Fitting a helical minibinder to a transcription elongation factor

The site on this Psychromonas transcription elongation factor posed a problem of mixed chemistry. Small and hydrophobic side chains on its helices lay among charged ones, flanked by loops offering backbone hydrogen bonds. A two-helix binder had to cover the nonpolar surface without leaving buried polar groups unpaired. All structures and outcomes here were computed, and no affinity measurement backs them.

Target sequence: MNKIQLHQQLMVHLQQLLDNAKAAAKRAHETATSEENIAENKYDTLALEAAYLAQGQSQRVTQCQADIDACINLPLGKSSIVELGAVIVLLDQHDQAKYLLICPVAGGMKLQWGEHVIQVVTPQSPIGAAVFKQPVNQEISMTIAGKSQHYEILQII

Starting binder: SEKERLLALIRALLSDQQEMLADYQRRLADVDPGSPEGRKLQQQIAGTQDTIAKFQALIRMVEADQ

Predicted starting complex, target first:
Amino acid sequence: MNKIQLHQQLMVHLQQLLDNAKAAAKRAHETATSEENIAENKYDTLALEAAYLAQGQSQRVTQCQADIDACINLPLGKSSIVELGAVIVLLDQHDQAKYLLICPVAGGMKLQWGEHVIQVVTPQSPIGAAVFKQPVNQEISMTIAGKSQHYEILQII
Amino acid sequence: SEKERLLALIRALLSDQQEMLADYQRRLADVDPGSPEGRKLQQQIAGTQDTIAKFQALIRMVEADQ
Repeated sequence: MNKIQLHQQLMVHLQQLLDNAKAAAKRAHETATSEENIAENKYDTLALEAAYLAQGQSQRVTQCQADIDACINLPLGKSSIVELGAVIVLLDQHDQAKYLLICPVAGGMKLQWGEHVIQVVTPQSPIGAAVFKQPVNQEISMTIAGKSQHYEILQII
Repeated sequence: SEKERLLALIRALLSDQQEMLADYQRRLADVDPGSPEGRKLQQQIAGTQDTIAKFQALIRMVEADQ
């Protein structure tokens, strides 16, 4: 798996999220603005309640578009330290490899890196903040929700 | 029928809420749950779960209508 293909995967996922959010916002808007049908039958009050409950989807569209905008020019070049666009391999305290893609947004998204699942993390996340700007072989210790976690940066791709 | 059309609409709106819930849950996985952003996401998740329950109740009400 090369980083160009990984970036394409990311952008496909972000576009799908945007498309879904747009469809949801359109559905909520059309439900709320179909007054003629709503006023004329016994289900009109229930349709209005459903429209009220569906509010907020436009804000989700805005967030999804911003995520695309933040990632469209993600730098893909190799670096000696962890930068945005880096793929990193971490070894945890159980000798298990973890694969991360460092992005400005989209934290928590899961993508495919060869046979491995790679997780998107942001520099603002606990693990992202700990690894950001660090070199290969850096040892990382952190506590999340009272649990100690230990990693070593094995590779920066 | 109007009943079937309303049920299809409510189910589509419910599915939209379930997708929004999944997105909030994904974002929460990238933050410290004790941080201000983590607490905000937890509140958004709880609110979305409540809305999902309300949609499920609406579906039951419409299904029970003769």

Each step mutated the working design, the best binder so far, and was judged against it. Mutations came in pairs, so their separate effects could only be inferred.

The first step combined R26F and T51F. Binder R26 had hydrogen-bonded to the backbone of target A106 and G107 and lain against G108 and M109, while binder T51 touched target L53. The modelled interaction got weaker. The pose shifted, with F26 against target K110 and F51 against target Y52 and L53. Phenylalanine cannot donate the hydrogen bonds of arginine, which may have loosened the hold on the loop.

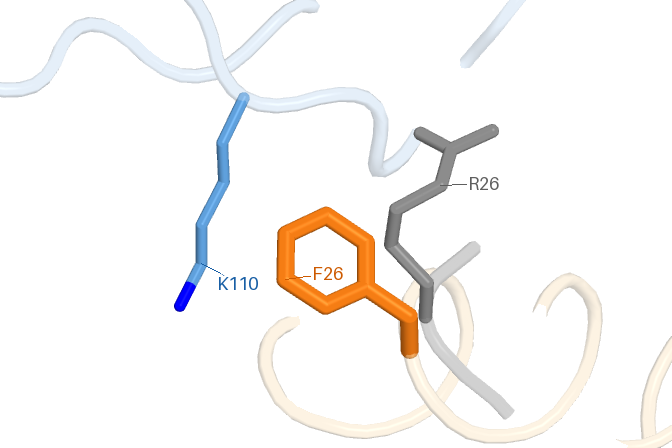
R26F near target K110, with the old binder laid onto the new pose, the old side chain in gray, the new in orange and target residues in blue. Here and below, any dashes link polar atoms that lie close in one sampled model; some don't hold up in repeat predictions, and the text doesn't count them.

Next came L9A and L58V, shortening binder leucines that had rested on target T31 and on target L46, E49 and A50, respectively. The pair was predicted to be neutral and was not kept. Neither smaller residue held a steady contact, suggesting that this packing was dispensable, or was offset as binder I10 met target L46.

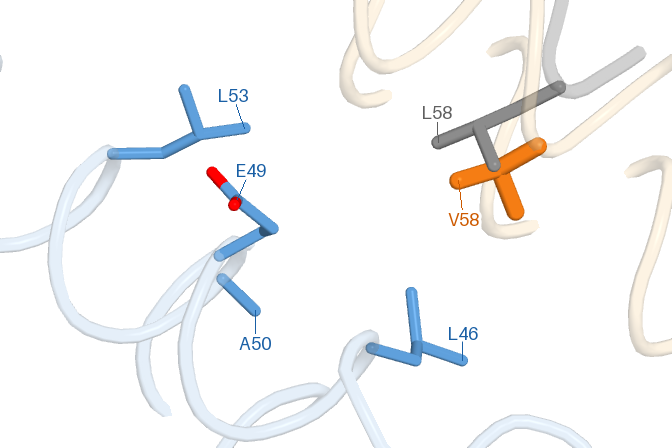
L58V with target L46, E49, A50 and L53.

R27H and F55N altered the binder's salt bridge to target D67 and the ring that covered target A50, L53 and A54. The result was a poorer predicted binder. In a shifted pose, H27 only grazed target G107 and N55 only grazed target E49. A small polar amide is an unsuitable cover for alanine and leucine, so losing the ring was a plausible cause.

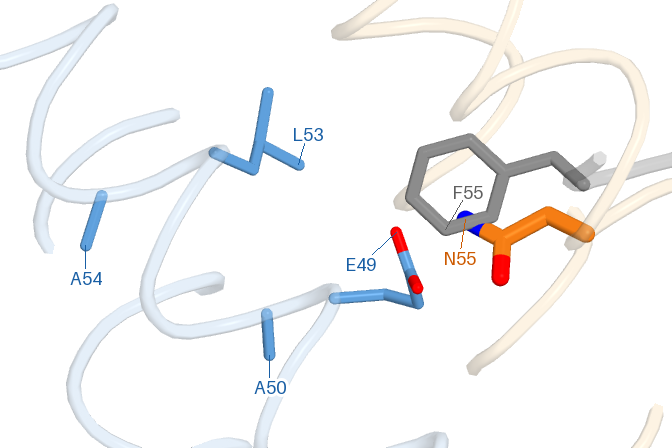
F55N with target E49, A50, L53 and A54.

The fourth step paired K3R with D30Y. Binder K3 had leaned on target Y43, and binder D30 had touched target G107 and hydrogen-bonded to both the side chain and backbone of T122. The change was predicted to be deleterious. R3 stayed on Y43, while Y30 spread over target G107, G108, Q119 and V121 and hydrogen-bonded to Q119. The bonds to T122 vanished, as did that from binder R26 to target A106, so broader packing apparently did not repay the lost polar fit.

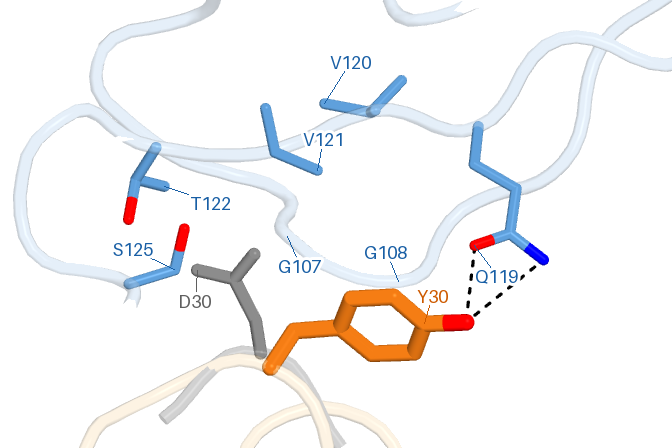
D30Y with target G107, G108, Q119, V120, V121, T122 and S125.

M20Q and T51S made two binder positions more polar, where methionine had met target R60 and threonine target L53. The modelled interaction was essentially unchanged, and the working design stayed. Q20 kept R60 and hydrogen-bonded to target Q57, while S51 hardly reached L53. The bridge from binder R27 to target D67 also disappeared, hinting that it was not essential.

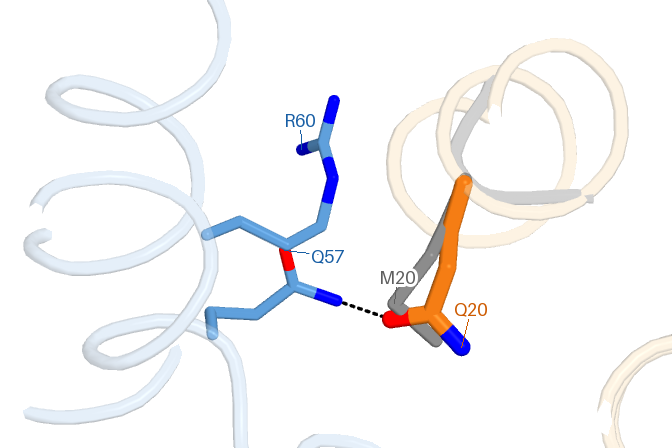
M20Q with target Q57 and R60.

K3V and D65V addressed the binder's two ends. K3 had touched target Y43, and D65 had hydrogen-bonded to it and formed a salt bridge with target K42. These mutations were predicted to be neutral and were set aside. Neither valine engaged the target steadily, so the original contacts, probably exposed to competing water, seemed to contribute little.

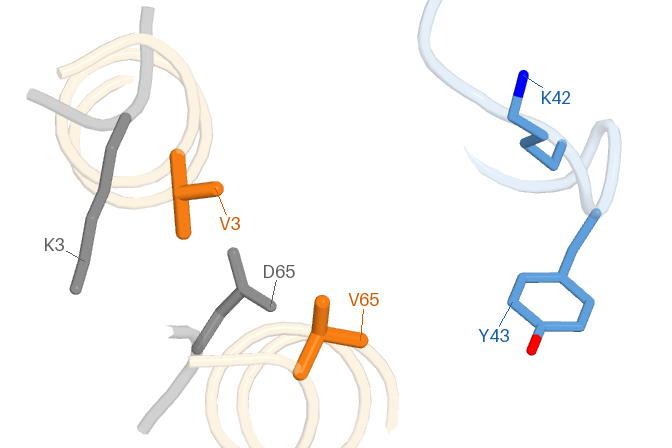
D65V and K3V with target K42 and Y43.

In the seventh step, E2K reversed a binder charge that had hydrogen-bonded to target N41 and touched Y43, and A12M enlarged a binder residue lying against target R27. The modelled interaction weakened. K2 kept Y43 and traded N41 for a salt bridge with target D44, and M12 still met target R27. The contacts offered no clear explanation.

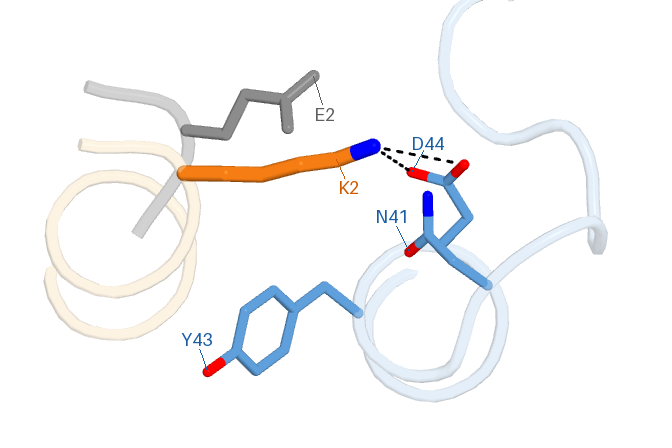
E2K with target N41, Y43 and D44.

R27Y was then tried with D30Y, replacing the binder's partners for target D67 and T122. This was a much poorer predicted binder. Y27 lay on target A106 and G107, and Y30 again bonded to target Q119 instead of T122. Binder R26 again lost target A106. Two bulky rings beside one loop may have compounded the disturbance seen earlier with D30Y.

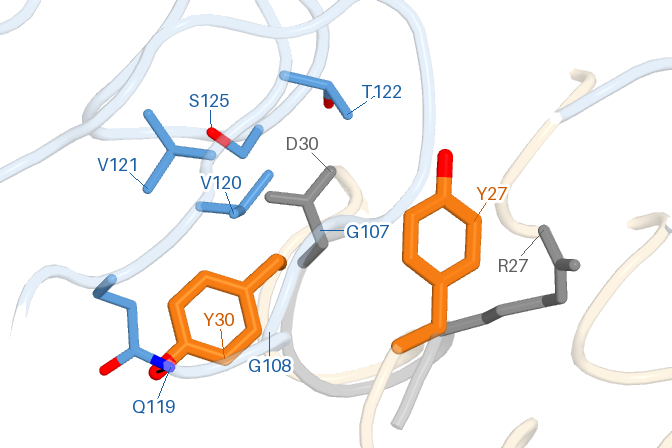
D30Y and R27Y with target G107, G108, Q119, V120, V121, T122 and S125.

I10V and M20L exchanged hydrophobic binder residues, one skimming target A50 and the other resting on target R60. The predicted effect was neutral, and neither was retained. V10 still skimmed A50, and L20 only brushed target Q57 and R60. Methionine seemed unnecessary here, and the bridge to target D67 again lapsed without evident cost.

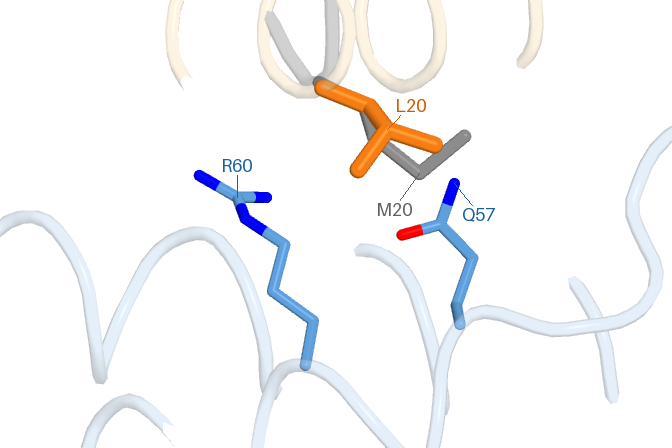
M20L with target Q57 and R60.

The tenth step introduced F55R and D65S, at the binder's ring over target A50, L53 and A54 and its acid beside target K42 and Y43. The modelled interaction became far weaker. R55 left the hydrophobic patch for target E49, and S65 scarcely touched Y43. Since D65 had been replaced earlier without apparent harm, putting a charge in place of the ring was the likelier cause.

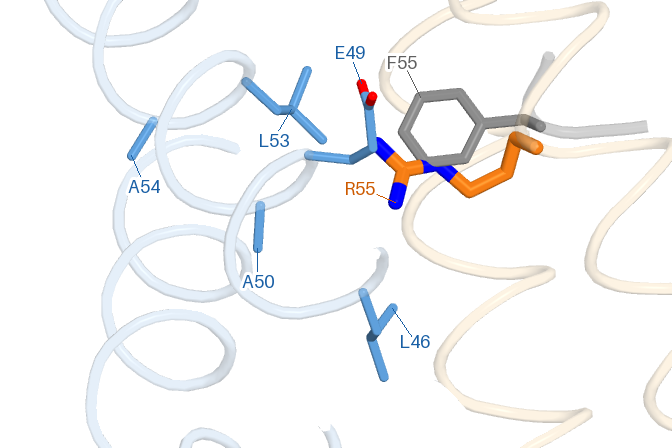
F55R with target L46, E49, A50, L53 and A54.

I10L and A29S followed. Binder I10 had only a marginal contact with target A50, and binder A29 had no steady partner. The pair was predicted to be beneficial, and both entered the working design. L10 remained marginal at A50 and S29 just reached target G108. Elsewhere, binder L9 gained target R27 and binder V62 gained target Y43, while binder L6 lost target L46 and A47. A subtle reseating of the helices may have helped, but the direct contacts did not explain the gain.

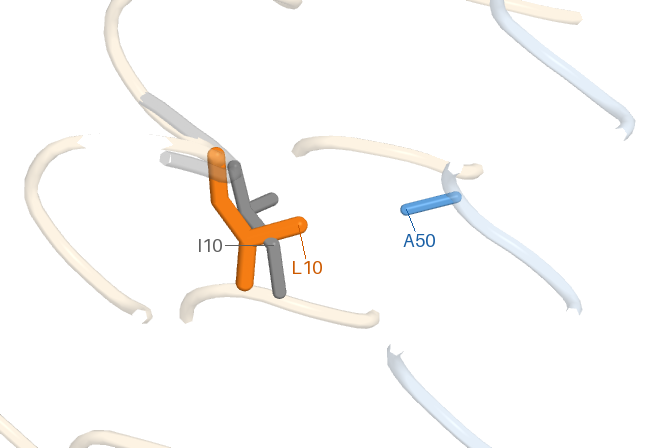
I10L with target A50.

E19L and M20A changed neighboring binder residues that lay against target N20 and R60, respectively. The modelled interaction got stronger, and both were carried forward. L19 and A20 kept those partners, and binder Y24 now also rested on R60. Leucine may have covered N20 without the cost of desolvating a charge, and alanine may have made room for the tyrosine. Both also favor helices, and neither could be credited alone.

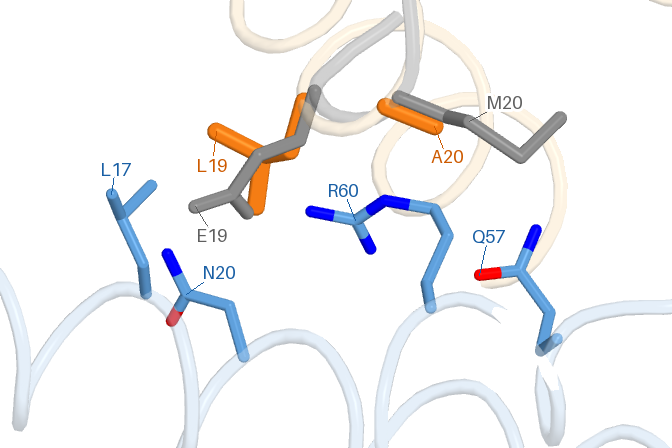
E19L and M20A with target L17, N20, Q57 and R60.

The thirteenth step made L9F and D16E. Binder L9 had touched target R27 and T31, and binder D16 had sat against target A24 while forming a salt bridge with target R27. The pair was predicted to be strongly deleterious. Both kept their partners, with F9 adding target A47 and E16 adding target N20. However, binder Y24, T51 and L58 lost target R60, L53 and E49, respectively. The larger side chains may have wedged the surfaces apart.

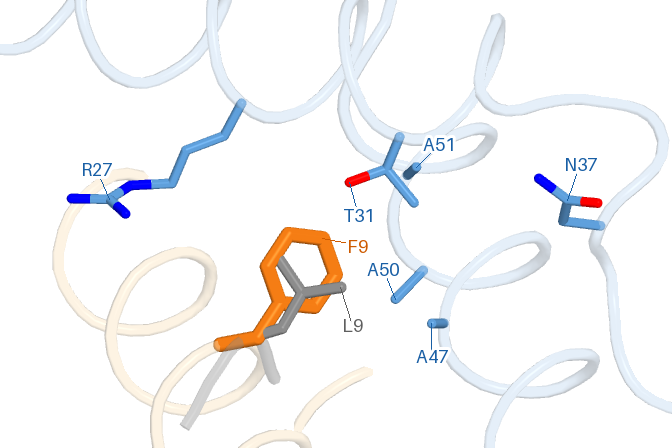
L9F with target R27, T31, N37, A47, A50 and A51.

Q17K and A20E placed charges where binder Q17 had brushed target L53, A54 and Q57 and binder A20 had met target R60. Predicted binding hardly moved, and the pair was dropped. K17 remained peripheral, while E20 touched R60 and hydrogen-bonded to target Q57. That bond may have balanced the loss of binder Y24 from R60.

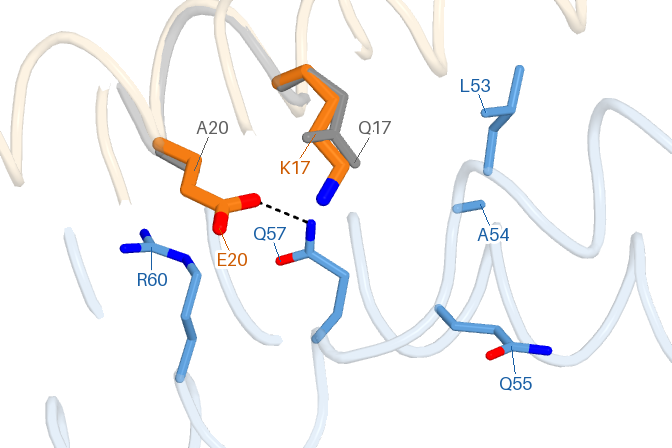
A20E and Q17K with target L53, A54, Q55, Q57 and R60.

E2K returned, now with V31I. Binder E2 had engaged target N41 and Y43, and binder V31 had grazed target P126. This was neither a better nor a poorer predicted binder, so the working design stood. K2 touched Y43, bridged to target D44 and hydrogen-bonded to the backbone of target E36, while I31 had no steady contact. Tolerance of lysine cast suspicion on A12M in the seventh step, although the background had changed.

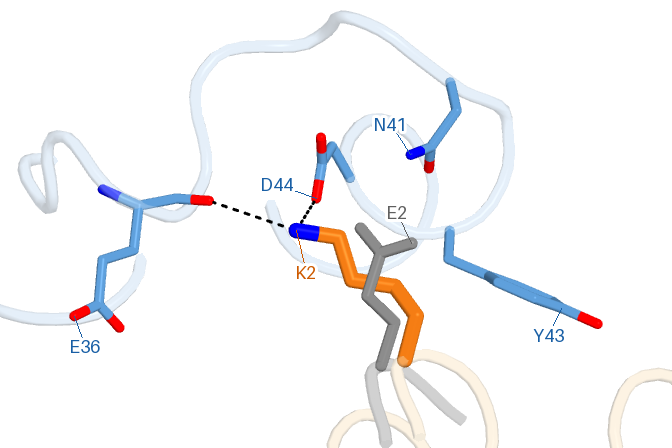
E2K with target E36, N41, Y43 and D44.

E2D and L6M altered the binder's hydrogen-bond partner for target N41 and a leucine resting on target Y43. They were predicted to be neutral and were not adopted. D2 kept only Y43, whereas M6 reached target L46 and A47 as well as Y43. This end of the helix appeared to accept several arrangements.

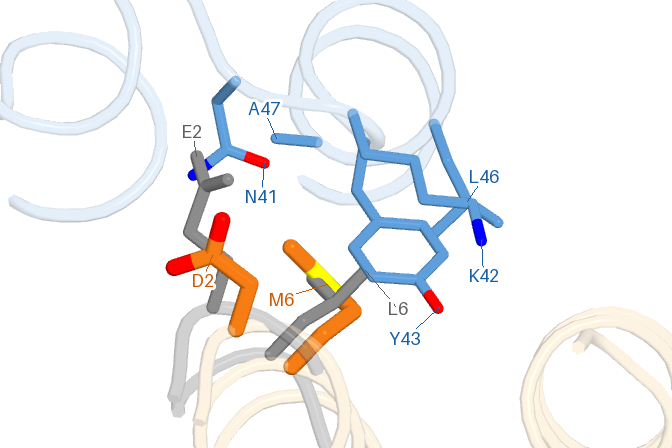
L6M and E2D with target N41, K42, Y43, L46 and A47.

E2Q was then paired with L13G. Binder E2 had contacted target N41 and Y43, and binder L13 had lain along target R27. The modelled interaction got weaker. Q2 kept both neighbors without the hydrogen bond, G13 barely reached R27, and binder F55 lost target A54. Because that hydrogen bond had been expendable before, glycine was the likelier cause, since it removes hydrophobic bulk and tends to destabilize helices.

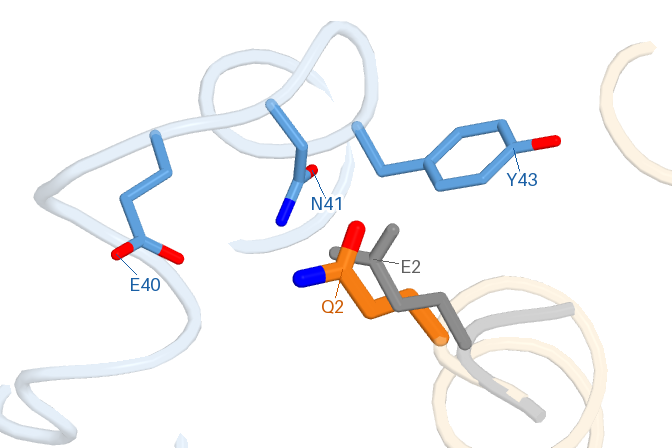
E2Q with target E40, N41 and Y43.

The best predicted binder was therefore the design from the twelfth step, carrying I10L, E19L, M20A and A29S, and its interface was modelled with confidence.

Final binder: SEKERLLALLRALLSDQQLALADYQRRLSDVDPGSPEGRKLQQQIAGTQDTIAKFQALIRMVEADQ

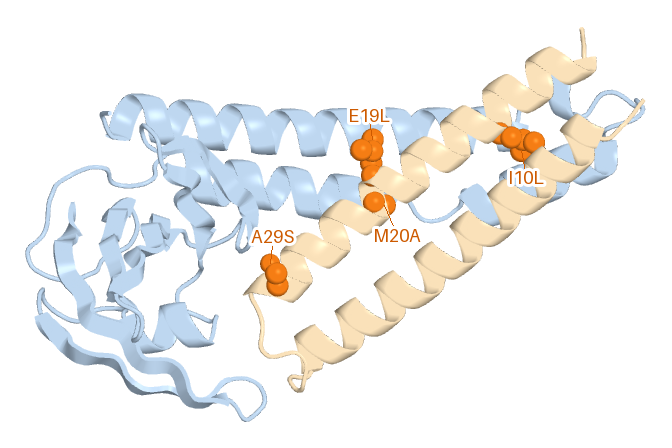
The final complex, with the target in pale blue, the binder in pale orange and side chains differing from the start as orange spheres.

Within the limits of paired mutations, the predictions favored a hydrophobic center with a precise polar attachment beside it. They favored a nonpolar ring at binder position 55 over target A50, L53 and A54, and leucine at binder position 13 against target R27. At the target's loops, they favored binder R26 bonding to the backbone of A106 and G107, and the compact binder D30 bonding to T122. Leucine and alanine at binder positions 19 and 20 did well together opposite target N20 and R60, as did the less easily explained pairing of binder L10 and S29. Binder positions 2, 3, 58 and 65 appeared permissive. The predictions argued against polar residues at binder position 55, glycine at 13, aromatic rings at 26 and 30, and enlarging 9 and 16 together, even where a substitution added contacts.